Researcher: The target is a bacterial protein containing a polymerase beta nucleotidyltransferase domain, and the binder is a 70-residue minibinder.

Target sequence: MMPDKELIEKILSVMDNYPEIHIVILFGSAARNRLRPDSDIDIAVAGSRMFSSDQKYDMLLSLSEVLARDVDIVDLQAVAGPILQQALCEGLIIKKTSPPILAELIKKMWYNQADMMPYTRRILKARCKRFIHG

Starting binder: PDITPEEVRKMSRKEMEKYIDLIIANEDAAFGFLSLLKEVGKDASESEVIFKLADKNPDKALAIVRKFNQ

Modelled complex:
Amino acid sequence: MMPDKELIEKILSVMDNYPEIHIVILFGSAARNRLRPDSDIDIAVAGSRMFSSDQKYDMLLSLSEVLARDVDIVDLQAVAGPILQQALCEGLIIKKTSPPILAELIKKMWYNQADMMPYTRRILKARCKRFIHG
Amino acid sequence: PDITPEEVRKMSRKEMEKYIDLIIANEDAAFGFLSLLKEVGKDASESEVIFKLADKNPDKALAIVRKFNQ
């Protein structure tokens, strides 16, 4: 069952003020339609590069005001491991204006998965360096 | 598109690269081939398929990755 359409529309109305953000993902309890009245809303964002603490804080205040809730904002360019995997694999993508950024996030997630298998990590890093940097 | 685990185990690197390129051109075969690569333990080839598919069609790549995480 999809999250509330009104919630998505409110998030996107705020994101219109941040055109540098190309990927927006709703994840956690809101994405599973399990949002309780006092729950935080988990929102993941990505642009072409990491954004500053000031940018993150400004987005946080704007979203919290419009949603009348506490919001957790995750910059997908700044995280790795379980958080990146949770957002991409379990989240609902509500904005996607740059397919290349999504492609790079998928590769980052897959590459980080290899860090949990040390010998596989060595082999994949050598081969994936060619594809990622070349 | 039907290939056996034995045939995959015997592939040279060059044969594998050519077959991966064919699979990426035919996106519908990618899930089956990835499942086969995982069965035979070809982790680097598995990553190569995912990376090439993500560059061509990230929505399809994500859908496939999500199936593996179920």

Where is the site?

Modeller: It is mostly helical, with hydrophobic L88, I106, M109, W110 and M117 near basic K96, K107 and R121. Residues we number 85 or above are the target's; the rest are the binder's. All structures and binding outcomes here are computed, not measured.

Researcher: What about F51W, L62Y, V65T and R66E? F51 touches K107, W110, C128 and I132; L62 touches L88 and I106; V65 meets M109 and W110; R66 hydrogen-bonds to the backbone of L88, C89 and G91.

Modeller: Predicted binding is far weaker. No reliable pose emerges, so the cause is unclear, though glutamate cannot donate arginine's hydrogen bonds.

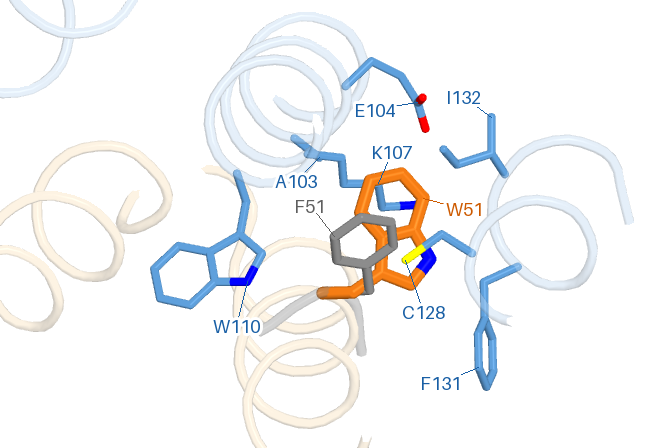
F51W near K107, W110 and I132, overlaid on the parent's pose, with the old side chain gray, the new orange and target residues blue. Only one of the repeated predictions is pictured each time, with dashes for its possible hydrogen bonds; the text follows the consensus of the predictions, so the two can differ.

Researcher: And E48Y, F51I, D59Q and R66K? E48 has no stable partner, while D59 forms a salt bridge with K96.

Modeller: That ranks worse. The binder shifts, I51 contacts K107 and Y111, Q59 loses the bridge, and K66 loses the backbone bonds. Those polar losses may matter.

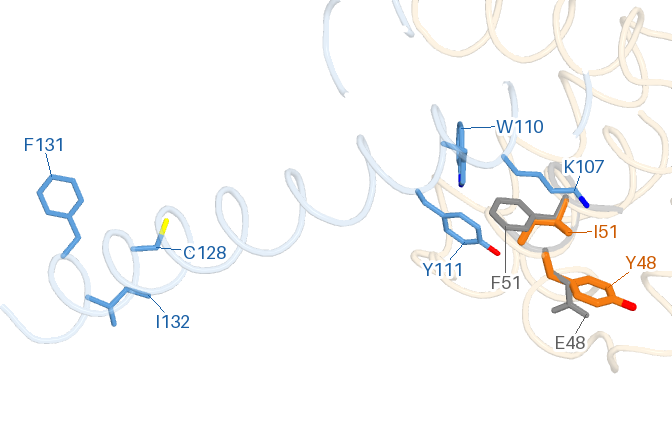
F51I and E48Y, with K107, W110 and Y111.

Researcher: Take S47Y, I50L, F51M and K52R. S47 hydrogen-bonds to W110, I50 rests against it, and K52 has no lasting contact.

Modeller: The calculation strongly disfavors them. In a shifted pose, Y47 touches W110 without the hydrogen bond, and A54 leaves I106. Tyrosine may be too bulky here.

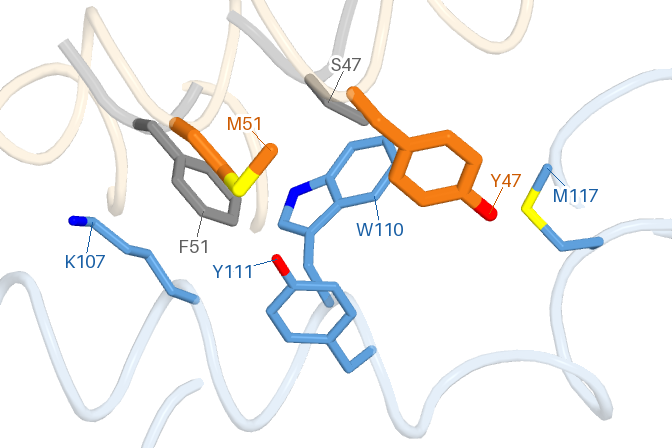
F51M and S47Y, with K107, W110 and Y111.

Researcher: How do A44D, S47A, F51A and L62F fare? A44 only grazes I123 and L124.

Modeller: Predicted affinity is much lower. The pose moves, F62 adds I93, and A51 keeps only K107. Alanine at 47 cannot hydrogen-bond to W110, a possible cost.

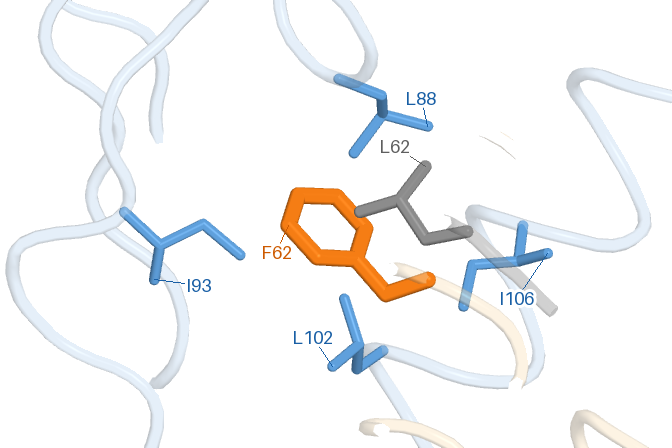
L62F among L88, I93 and I106.

Researcher: What of R13E, L22Y, E46M and F51S? R13 sits near the like-charged R127, L22 has no regular partner, and E46 brushes W110.

Modeller: Predicted binding is stronger, making this the parent. The pose adjusts, M46 lies against W110, and S51 touches only K107. Better burial of the tryptophan and relief of repulsion could both help. F51's broad contacts appear dispensable.

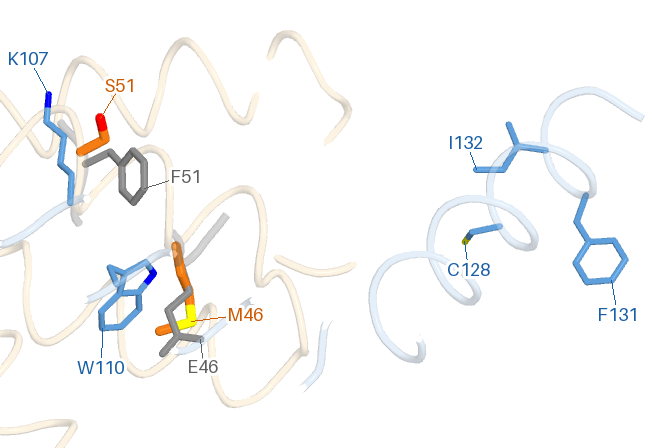
F51S and E46M, with K107 and W110.

Researcher: On that parent, consider D43N, A44I, D55N and L62I. D43 and A44 now lack stable contacts, and D55 pairs with K107.

Modeller: It ranks far worse. N55 reduces the salt bridge to a hydrogen bond, and P58 leaves A103. I62 keeps leucine's partners, but its branching may suit the helix less.

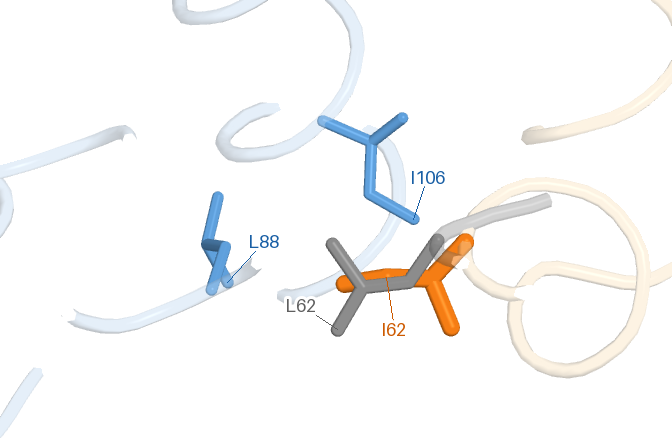
L62I beside L88 and I106.

Researcher: What about D43E, A44L, D55E and D59H, with D55 and D59 each bridging to a lysine?

Modeller: Predicted affinity falls sharply. The binder shifts, yet E55 still pairs with K107 and H59 hydrogen-bonds to K96. The contacts don't explain so large a drop.

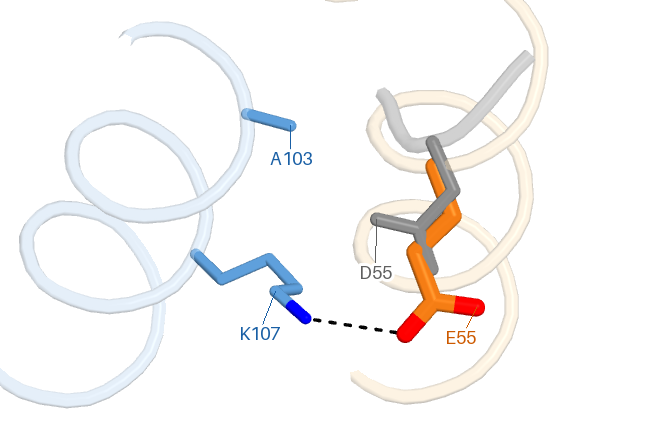
D55E beside A103 and K107.

Researcher: Consider A54Q, D59N, A61K and N69H. A54 nestles against A103 and I106, A61 skims I106, and N69 touches C89 and hydrogen-bonds to Q113.

Modeller: They are heavily disfavored by the calculation, which yields no dependable pose. Long polar side chains may not fit where two alanines face I106.

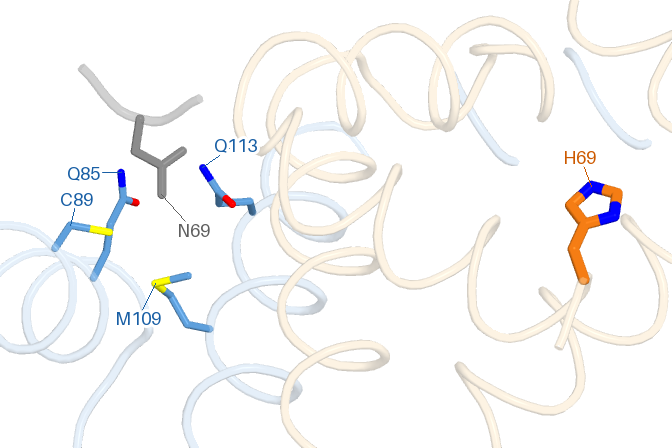
N69H near C89 and Q113, overlaid on the parent's pose.

Researcher: And D43M, S47D, S51T and D59S? S47 still hydrogen-bonds to W110, and S51 touches K107.

Modeller: Predicted binding is about unchanged, so the parent stays. Despite a shift, D47 keeps that bond and adds Y111, T51 holds K107, and S59 hydrogen-bonds to K96. Small polar replacements seem tolerable, and the K96 salt bridge not essential.

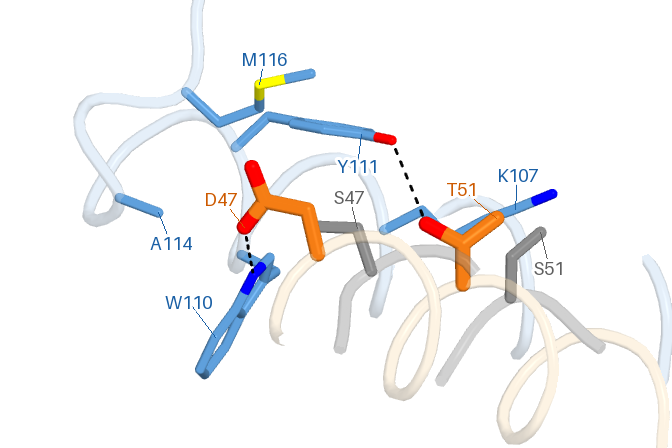
S47D and S51T, with K107, W110 and Y111.

Researcher: How about A44L, I50V, D59E and L62P? I50 lies on W110, and L62 on L88 and I106.

Modeller: This mutant ranks much worse and has no trustworthy pose. Proline is the main suspect, since it tends to break helices.

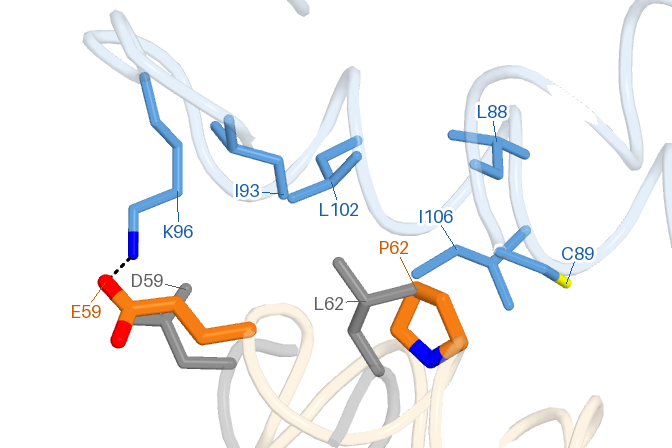
L62P and D59E, with L88, K96 and I106.

Researcher: Take P5A, K38Y, S47T and I50V. P5 and K38 have no persistent contacts, while S47 and I50 both meet W110.

Modeller: Predicted affinity is higher, and this becomes the parent. Y38 lies against M117 and R121, with a backbone hydrogen bond to R121. T47 keeps the W110 bond while packing against W110 and Y111, and V50 stays on W110. L34 gains W110 and F68 gains M117, though N69 leaves C89. The wider hydrophobic coverage probably helps, but no mutation can take sole credit.

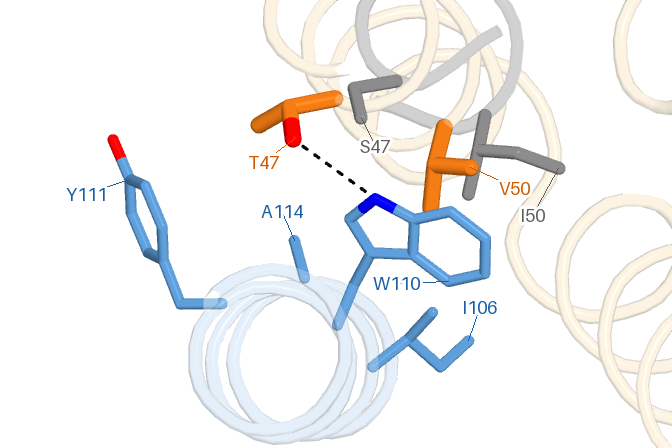
S47T and I50V, with W110 and Y111.

Researcher: From there, what about L34D, D43P, L62Y and F68L? L34 touches W110, D43 now pairs with R121, and F68 covers W110 and M117.

Modeller: Predicted binding weakens greatly. Y62 adds I93 and a bond to L88's backbone, but the pose shifts: D34 leaves W110, L68 loses M117, and both P43 and Y38 lose R121. Uncovering that region likely outweighs the additions.

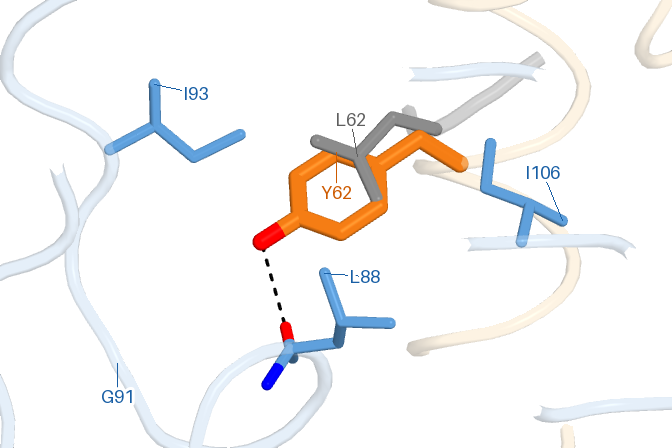
L62Y among L88, I93 and I106.

Researcher: And Y38F, D43E, L62Y and R66L? Y38 and D43 hold R121, and R66 bonds to the backbone of L88 and G91.

Modeller: The calculation disfavors this mutant. F38 reaches L124, K125 and C128, E43 keeps the bridge, and Y62 again bonds to L88. However, the backbone bonds from 38 and 66 disappear and L34 leaves W110, perhaps costing more than the extra packing returns.

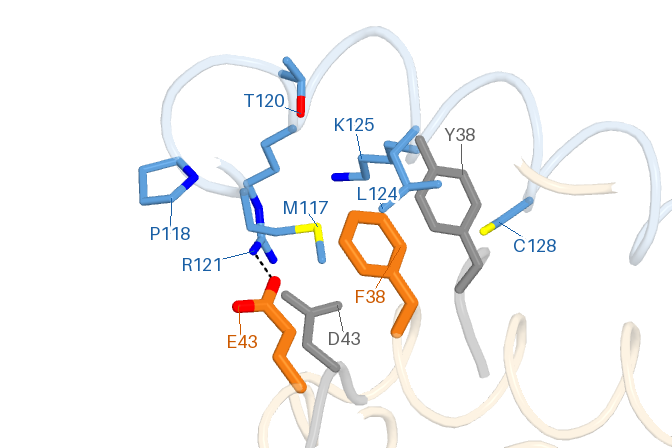
Y38F and D43E, with M117, R121 and L124.

Researcher: What happens with L34M, D59N, V65T and F68D? L34, V65 and F68 all touch W110, and D59 pairs with K96.

Modeller: Predicted affinity is far lower. T65 keeps its partners and N59 hydrogen-bonds to K96, but the binder moves, D68 makes a backbone hydrogen bond with R127, and positions 34, 46 and 68 leave W110. Exposing the tryptophan is a plausible cause.

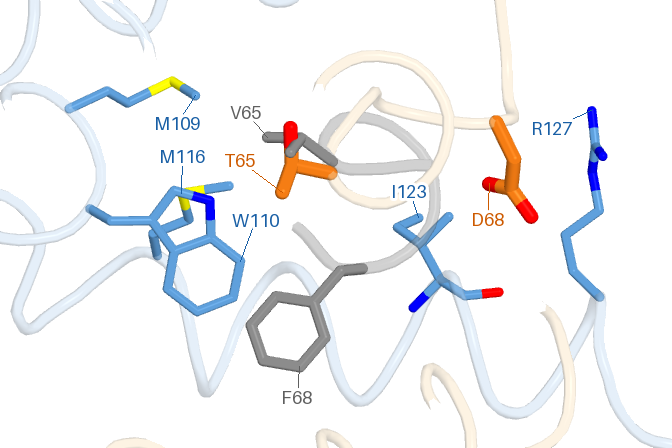
V65T and F68D, with M109, W110 and R127.

Researcher: Consider Y38F, T47E, A54D and N69H. Y38 meets M117 and R121, T47 meets W110 and Y111, A54 faces A103 and I106, and N69 bonds to Q113.

Modeller: The ranking is far worse, with no credible pose to inspect. Aspartate at 54 might force a charge against a nonpolar surface.

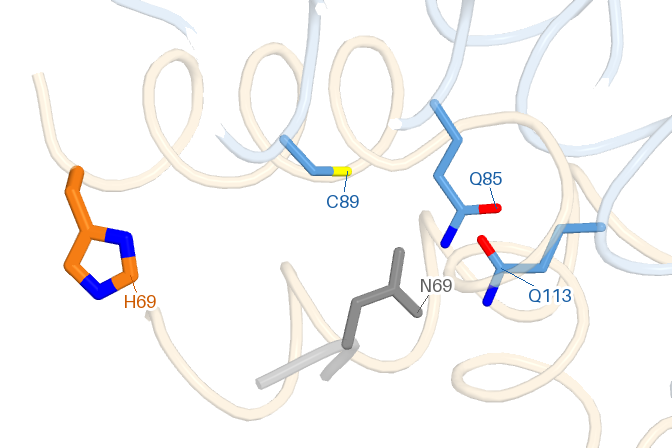
N69H near Q85, C89 and Q113, overlaid on the parent's pose.

Researcher: What of D55S, D59K, L62M and F68I? The aspartates pair with K107 and K96, although D55 also lies near acidic E104.

Modeller: Predicted binding is much weaker, in a different pose. M62 adds M109, but I68 trades W110 and M117 for Q113, and both bridges vanish. K59 may also be repelled by K96.

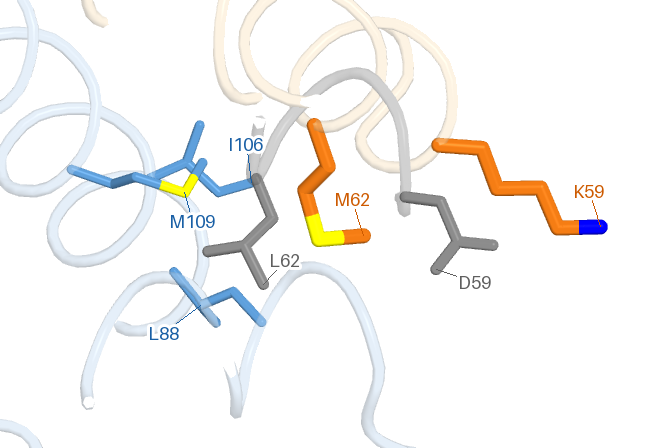
L62M and D59K, with L88, I106 and M109.

Researcher: And D43I, T47R, V50I and V65A? D43 pairs with R121, the other three touch W110, and V65 also meets M109.

Modeller: It ranks worse. In a shifted pose, R47 forms a salt bridge with D115 but loses W110, I43 gives up R121, and A65 loses M109. The new bridge apparently cannot offset these losses.

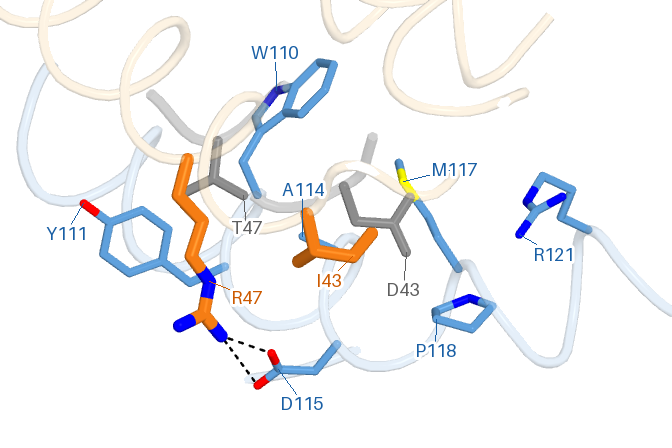
T47R and D43I, with W110, D115 and R121.

Researcher: Which design is best overall?

Modeller: The one carrying P5A, R13E, L22Y, K38Y, E46M, S47T, I50V and F51S. Its predicted binding is far stronger than the starting design's, with a confidently modelled interface.

Final binder: PDITAEEVRKMSEKEMEKYIDYIIANEDAAFGFLSLLYEVGKDASMTEVVSKLADKNPDKALAIVRKFNQ

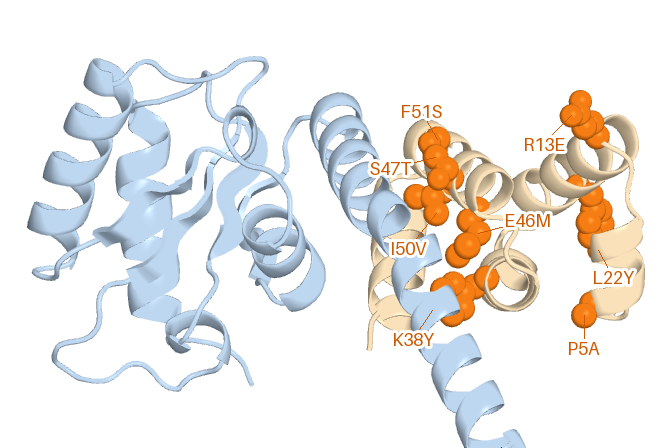
The final complex, with the target pale blue, the binder pale orange and side chains that differ from the start as orange spheres.

Researcher: What does this target want from a binder?

Modeller: The predictions favor surrounding W110 with hydrophobic L34, M46, V50, V65 and F68, plus a compact hydrogen-bonding side chain at 47. Y38 covers M117 and R121, while small A54, P58 and L62 fit the patch around L88, A103 and I106. Position 51 can be small and polar.

At the edges, they favor acids at 43, 55 and 59 facing R121, K107 and K96, though 59 appears to tolerate serine. R66 bonds to the target's backbone, and N69 to Q113.

Avoid proline or aromatic rings at 62, charges at 34, 54 or 68, long side chains at 47, and positive charge facing K96. Because mutations come in groups, these preferences are inferences, and none is isolated on its own.